Engineer: The binder covers an exposed strand of its target, along with the neighbouring loops and helices. That target is an exoribonuclease phosphorolytic domain-containing protein from Parachela, and the design is an 83-residue minibinder.

Target sequence: MANMEVDMEEAKKTGRALVPADCEPAFVRRDGGSSLFKCGDNASTTLVGLPQRGPSRQDGLTTLQVTYSFGLVARPRRVKKIGSVNATKATLKTAQDMLILRPMAKSRIRLKVCSVQSGPSEAECAVNSTSMSLLQSSYDLKDVIAAVVYTKSASGEDVFFPSDTVLHDSRKCRRPVFRLRFNVTSQVIWMSISGPSTVQEVRKAEEVCRAAASTIFQQMRHCAAGK

Starting binder: QTYDIMYQFTYNDDGLLLKVKSLYREVDDYDDDFDFPDFDDDDFDFDDDDADIIIITNTFTYDSNGTLTGEKTETRRRERRRR

Here is the predicted structure of the unmutated complex.
Amino acid sequence: MANMEVDMEEAKKTGRALVPADCEPAFVRRDGGSSLFKCGDNASTTLVGLPQRGPSRQDGLTTLQVTYSFGLVARPRRVKKIGSVNATKATLKTAQDMLILRPMAKSRIRLKVCSVQSGPSEAECAVNSTSMSLLQSSYDLKDVIAAVVYTKSASGEDVFFPSDTVLHDSRKCRRPVFRLRFNVTSQVIWMSISGPSTVQEVRKAEEVCRAAASTIFQQMRHCAAGK
Amino acid sequence: QTYDIMYQFTYNDDGLLLKVKSLYREVDDYDDDFDFPDFDDDDFDFDDDDADIIIITNTFTYDSNGTLTGEKTETRRRERRRR
Repeated sequence: MANMEVDMEEAKKTGRALVPADCEPAFVRRDGGSSLFKCGDNASTTLVGLPQRGPSRQDGLTTLQVTYSFGLVARPRRVKKIGSVNATKATLKTAQDMLILRPMAKSRIRLKVCSVQSGPSEAECAVNSTSMSLLQSSYDLKDVIAAVVYTKSASGEDVFFPSDTVLHDSRKCRRPVFRLRFNVTSQVIWMSISGPSTVQEVRKAEEVCRAAASTIFQQMRHCAAGK
Repeated sequence: QTYDIMYQFTYNDDGLLLKVKSLYREVDDYDDDFDFPDFDDDDFDFDDDDADIIIITNTFTYDSNGTLTGEKTETRRRERRRR
């Protein structure tokens, strides 16, 4: 018996199956942890170093240092400056939220983020890459963070990690753009909204993004298990 | 009302909401490509003098049973410096 119309229910996956995020486990030697994470038109790596000698802190905790760079692809300096500052801060906050920092005099953990392919989800790709790299590390973690970018297309479809073209269209048509971060228990820890939105639109965006973040968490778990 | 809005949520170890930081950025022109910076607790880096900013911080306290026992709200405002 060939039941082909069950495929119509599988076609509903088109909206959900279009979370364009993917991760690869460490493809370089161990530096505490490494990964490549792809988010729409973005691709980023984060290299997490082992503890090294660093400046003393008043509270005695390990110092975190983030550096941000672009790969060999052409880098328009001015356009990328603001994005790299935001991605650097997002990476630092993510590492602070995930790591169990222990008091160590004069110690530092370095995180090196490289935007291999730059795009409109720079900070979110850096967050996801950092989260995955820390999962690959030997550090004790208290959380895992996933980041999502979301908007509606002109045709009313859900778009995750939208392209510059989709984002530009949303801004011109005053459709809101949402950027959310979720912790390991699927609580929202960060949300930004660009453009006008109703409370109902915000609640729906949170629901849709939580499902997308669950997909990203599953990819991270799968990637970590297969290393 | 034409705001770019950011929320940052902090939870305690029991998963209860400890703090919400809300930032409202009112602008005249939605064509700006503004990205909200992450908050450090005391280190906001806002280089955007073209917008009015309102920051609201709500802090919550609980007893040992998880019952809400207090709420503190702080509001800070920064007006744009253009005209």

Analyst: All structures and outcomes here are computed predictions, untested by experiment. The binder's first strand pairs with the target's backbone at Ile189, Met191 and Ile193, while an acidic binder loop reaches target Asn86, Lys89 and Trp190.

Engineer: Does the first trial, Tyr11Gln with Phe39Gln in the binder, favour or disfavour binding?

Analyst: It is predicted to disfavour binding strongly. Binder Tyr11 rests against target Gln187 and Ile189 and hydrogen-bonds to the Val188 backbone, whereas binder Phe39 has no stable contact. The variant cannot be placed reliably. Losing the tyrosine seems the likelier cause, though this pair cannot establish that.

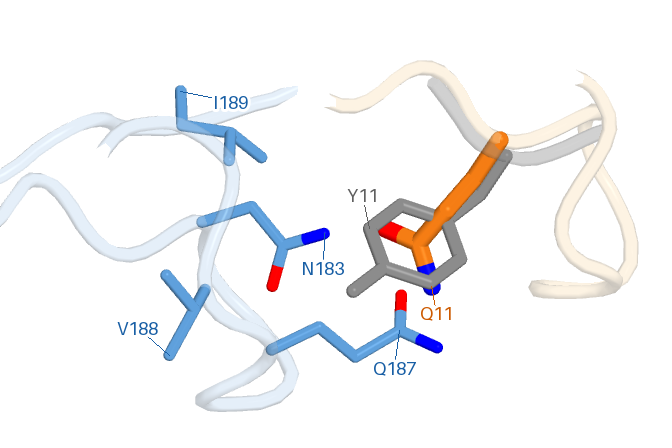
Tyr11Gln laid onto the earlier pose, with the old side chain gray, the new one orange, and target Asn183, Gln187, Val188 and Ile189 blue. Throughout, dashed lines are the polar contacts of just the one model drawn; only those that persist from model to model count as bonds in the text.

Engineer: Is Met6Trp with Asp33Lys expected to increase affinity?

Analyst: No, little change is expected. Tryptophan covers target Trp190 and Ser192 as methionine does. Binder Lys33 lands near the similarly charged target Arg78, binder Phe34 gains contact with target Arg171, and binder Phe36 leaves target Trp190 and Ser192. Gains and losses may cancel, and neither replacement is kept.

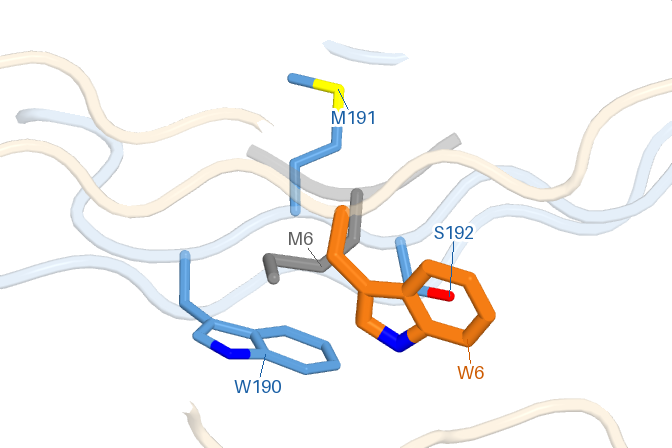
Met6Trp beside target Trp190, Met191 and Ser192.

Engineer: What would you anticipate from Asp45Glu?

Analyst: Essentially no change in predicted binding. The longer side chain loses the salt bridge to target Lys89, suggesting that this pairing contributes little. The starting sequence remains the working design.

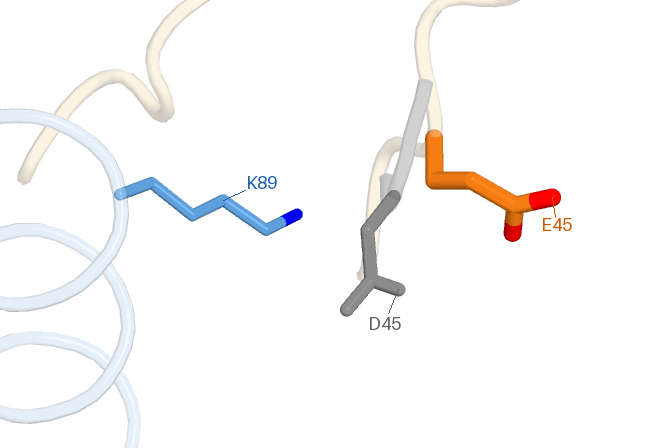
Asp45Glu with target Lys89.

Engineer: Is the variant with Asp4Glu and Tyr30Phe a weaker or stronger partner?

Analyst: Stronger, by prediction, and it becomes the working design. Binder residue 4 trades a hydrogen bond to the target's Gly195 backbone for glancing contact with Ile193 and Ser194. Binder Phe30 keeps the ring against target Gly195 and Pro196 and adds Ser194. The binder loop also rearranges its hydrogen bonds to target Asn86. Neither replacement can be credited alone.

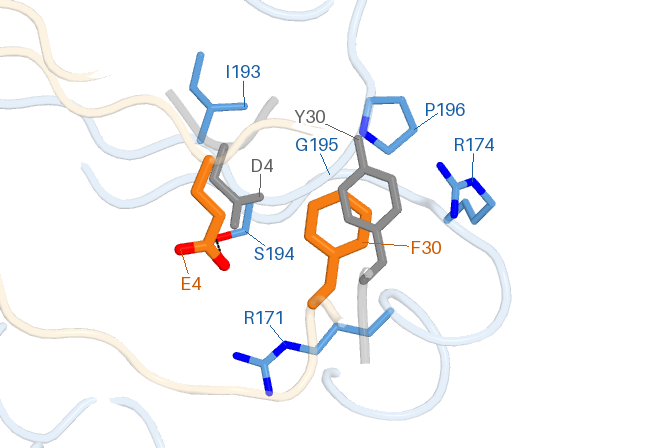
Tyr30Phe and Asp4Glu among target Arg171, Ile193, Ser194, Gly195 and Pro196.

Engineer: Comment on whether Phe9Ile with Phe60Arg favours binding.

Analyst: The pair disfavours modelled binding and is dropped. Binder Ile9 preserves the contacts with target Val188 and Ile189, including the backbone pairing, and binder residue 60 has no lasting contact in either form. Binder Phe36 loses target Ala123 while binder Gln8 gains target Trp190, so the contacts offer no clear explanation.

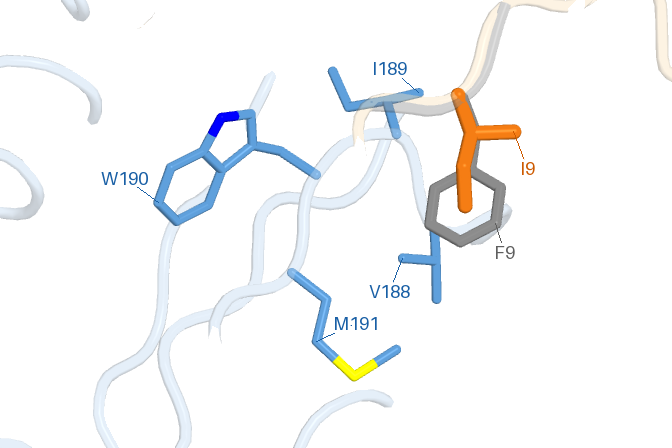
Phe9Ile beside target Val188, Ile189, Trp190 and Met191.

Engineer: Should Tyr11Met raise affinity?

Analyst: No, a large decrease is expected, so tyrosine stays. Its contacts with target Gln187, Val188 and Ile189 give way to an uncertain placement of the binder. Methionine is hydrophobic but has neither ring nor hydroxyl, which suggests that hydrophobicity alone is insufficient here.

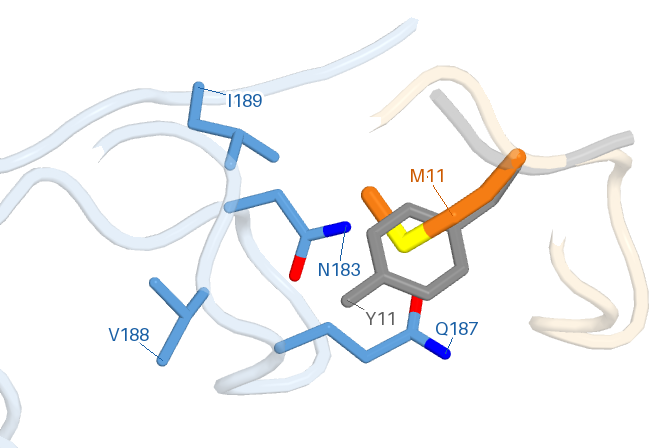
Tyr11Met overlaid on the earlier pose near target Asn183, Gln187, Val188 and Ile189.

Engineer: What outcome would you anticipate for Phe30Tyr with Asp35Glu?

Analyst: A predicted improvement, and both enter the working design. The binder's restored Tyr30 leaves target Gly195 and Pro196, stays against Ser194 and hydrogen-bonds to Arg171. Where binder Asp35 only grazes a target helix, Glu35 lies against its Val85 and Lys89 and forms a salt bridge with the lysine. The extra methylene plausibly supplies the reach, although either replacement could explain the gain.

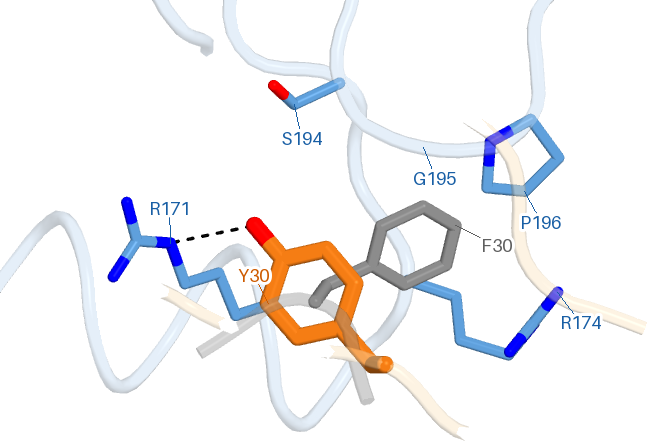
Phe30Tyr among target Arg171, Arg174, Ser194, Gly195 and Pro196.

Engineer: Does Tyr11Gln with Tyr30Trp make a weaker or stronger partner?

Analyst: Much weaker, the prediction says, and neither is retained. The binder's two tyrosines hydrogen-bond to the target's Val188 backbone and Arg171, respectively. The variant has no dependable placement, so its contacts cannot apportion the loss.

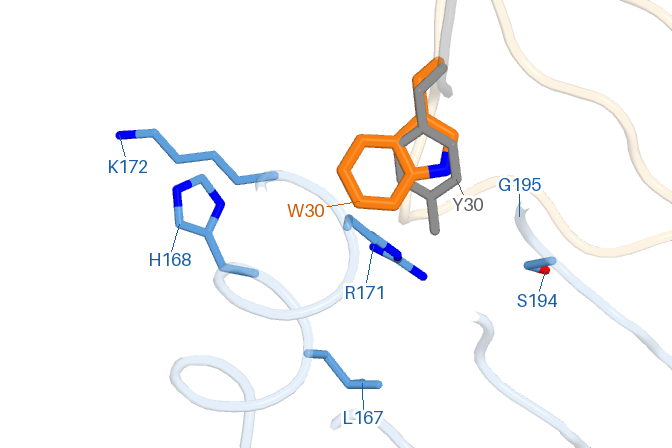
Tyr30Trp overlaid on the earlier pose near target Leu167, His168, Arg171 and Ser194.

Engineer: Does Tyr11Gln alone favour or disfavour binding?

Analyst: It strongly disfavours predicted binding and is discarded. Again the binder has no reliable position, and this trial isolates the cause. Glutamine can form hydrogen bonds, but probably cannot reproduce the ring's fit against target Gln187 and Ile189.

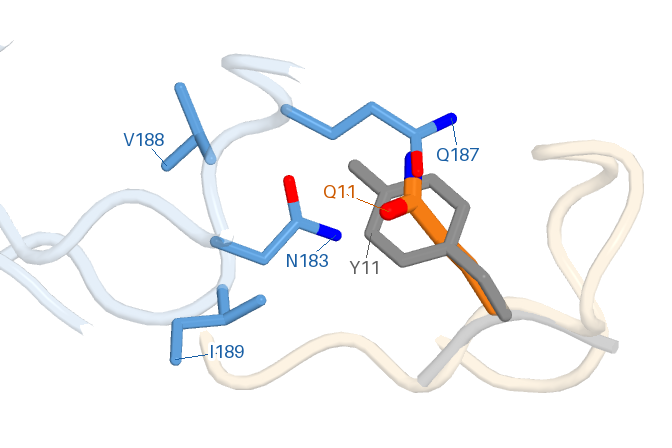
Tyr11Gln overlaid on the earlier pose beside target Asn183, Gln187, Val188 and Ile189.

Engineer: Is Phe9Tyr with Tyr11Lys expected to increase affinity?

Analyst: No, a steep decrease is expected, and the working design stands. The original rings together cover target Gln187, Val188 and Ile189, while the variant yields no trustworthy arrangement. This fits a need for binder Tyr11 but leaves the effect of Phe9Tyr unknown.

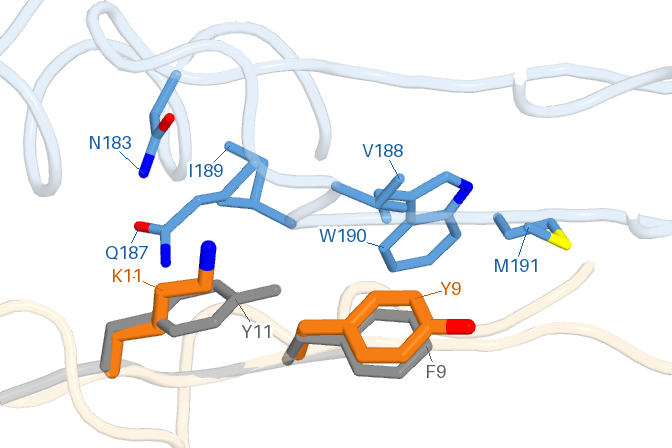
Phe9Tyr and Tyr11Lys overlaid on the earlier pose along target Gln187 through Met191.

Engineer: What would you anticipate from Glu4Arg with Tyr30Gly?

Analyst: Essentially unchanged binding is predicted, and neither is carried forward. Unlike the loosely touching glutamate, binder Arg4 hydrogen-bonds to target Ser192 and leans on Ser194, though near the positive Arg179. Binder Gly30 gives up the ring's contacts with target Arg171 and Ser194, while binder Asp32 gains a hydrogen bond to that serine. These changes may offset one another.

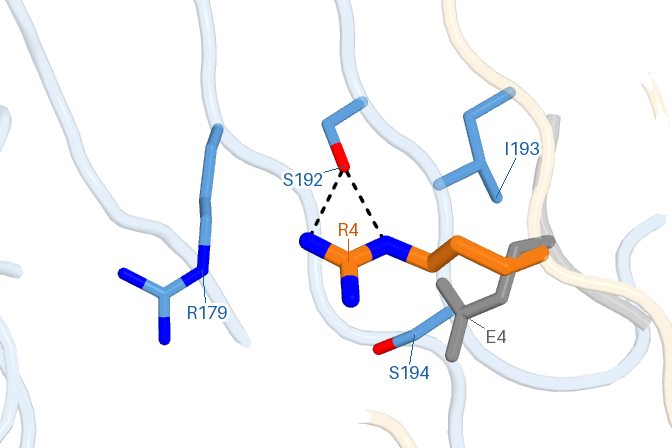
Glu4Arg near target Arg179, Ser192, Ile193 and Ser194.

Engineer: Is the Ile5Gly variant a weaker or stronger partner?

Analyst: Far weaker, as modelled, so isoleucine stays. The backbone hydrogen bond to target Ile193 survives, but binder Thr2, Met6 and Asp32 lose contacts with target Arg174, Ser192 and Arg171, respectively. Glycine is flexible and a poor strand former, so it may loosen the strand that positions the interface.

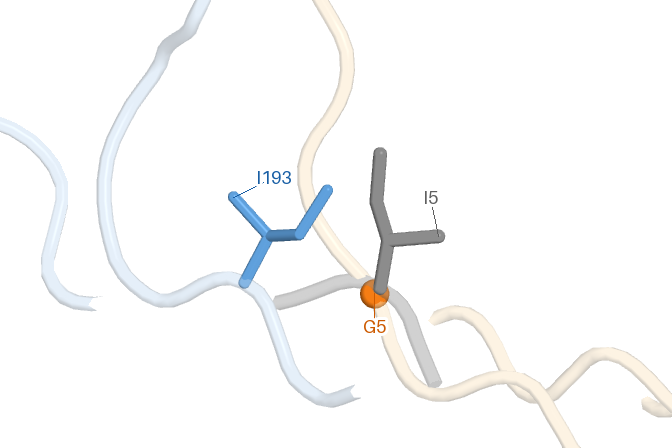
Ile5Gly opposite target Ile193.

Engineer: Comment on whether Met6His favours or disfavours binding.

Analyst: It favours predicted binding and joins the working design. Methionine lies against target Trp190 and Ser192, whereas histidine hydrogen-bonds to the serine. Binder Phe36 also gains contact with target Arg179. A compact polar ring may suit the serine's hydroxyl better than a nonpolar chain does.

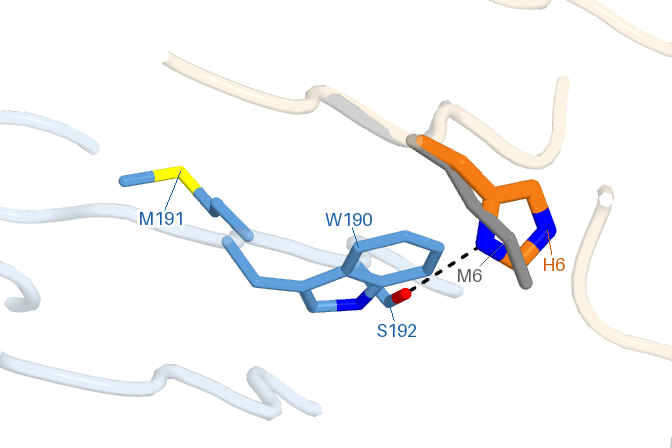
Met6His beside target Trp190, Met191 and Ser192.

Engineer: Should His6Met with Glu35Asp increase affinity?

Analyst: No, a large decrease is expected, and both reversions are dropped. Methionine touches target Ser192 without the hydrogen bond, and aspartate merely brushes the helix, losing the salt bridge to target Lys89. The decline seems greater than undoing the histidine alone would cause, suggesting that glutamate's reach matters too.

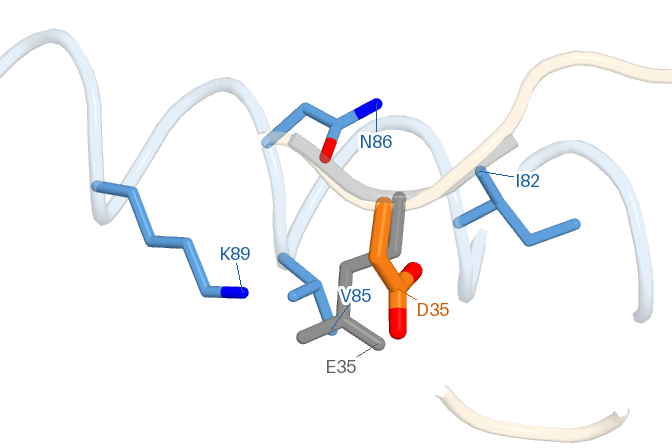
Glu35Asp beside target Ile82, Val85, Asn86 and Lys89.

Engineer: What outcome would you anticipate for Ile5Gln with Gln8Met?

Analyst: Essentially no change in computed binding, so neither is adopted. Binder Gln5 keeps the backbone pairing with target Ile193 and also nestles against it, while binder Met8 meets target Trp190 as glutamine does. Position 5 may therefore need a strand-compatible side chain more than isoleucine specifically.

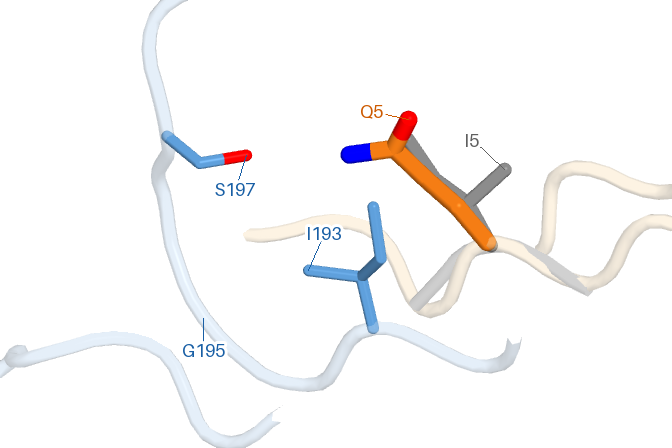
Ile5Gln near target Ile193, Gly195 and Ser197.

Engineer: Which design comes out best overall?

Analyst: The one carrying Asp4Glu, Met6His and Asp35Glu, with Tyr30 restored. It is predicted to bind far better than the start, and its interface is modelled with confidence.

Final binder: QTYEIHYQFTYNDDGLLLKVKSLYREVDDYDDDFEFPDFDDDDFDFDDDDADIIIITNTFTYDSNGTLTGEKTETRRRERRRR

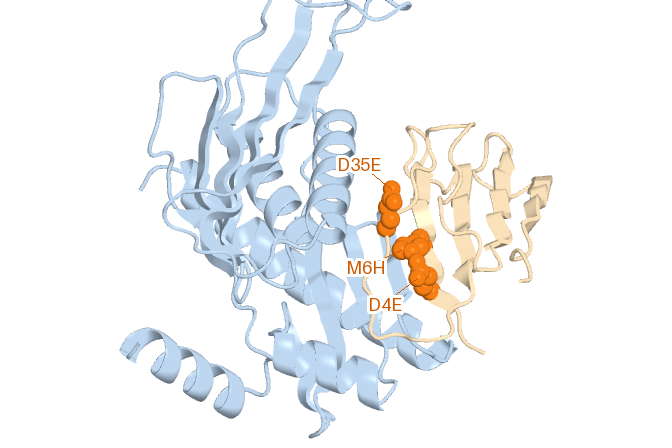
The final complex, with the target pale blue, the binder pale orange and side chains that differ from the start as orange spheres.

Engineer: What does this target want from a binder?

Analyst: The predictions favour a strand whose residues 5, 7 and 9 pair with target Ile193, Met191 and Ile189. Along it, they favour tyrosine at 11 against target Gln187 and Val188, and histidine at 6 for hydrogen bonding to target Ser192. In the binder loop, glutamate at 35 appears long enough to reach target Lys89, while Phe36, Pro37 and Phe39 gather around target Trp190. Binder positions 4, 8 and 30 look more permissive, though only paired replacements support that. The changes to avoid are glutamine, methionine or probably lysine at 11, glycine at 5, Phe9Ile combined with Phe60Arg, and a joint return to Met6 and Asp35.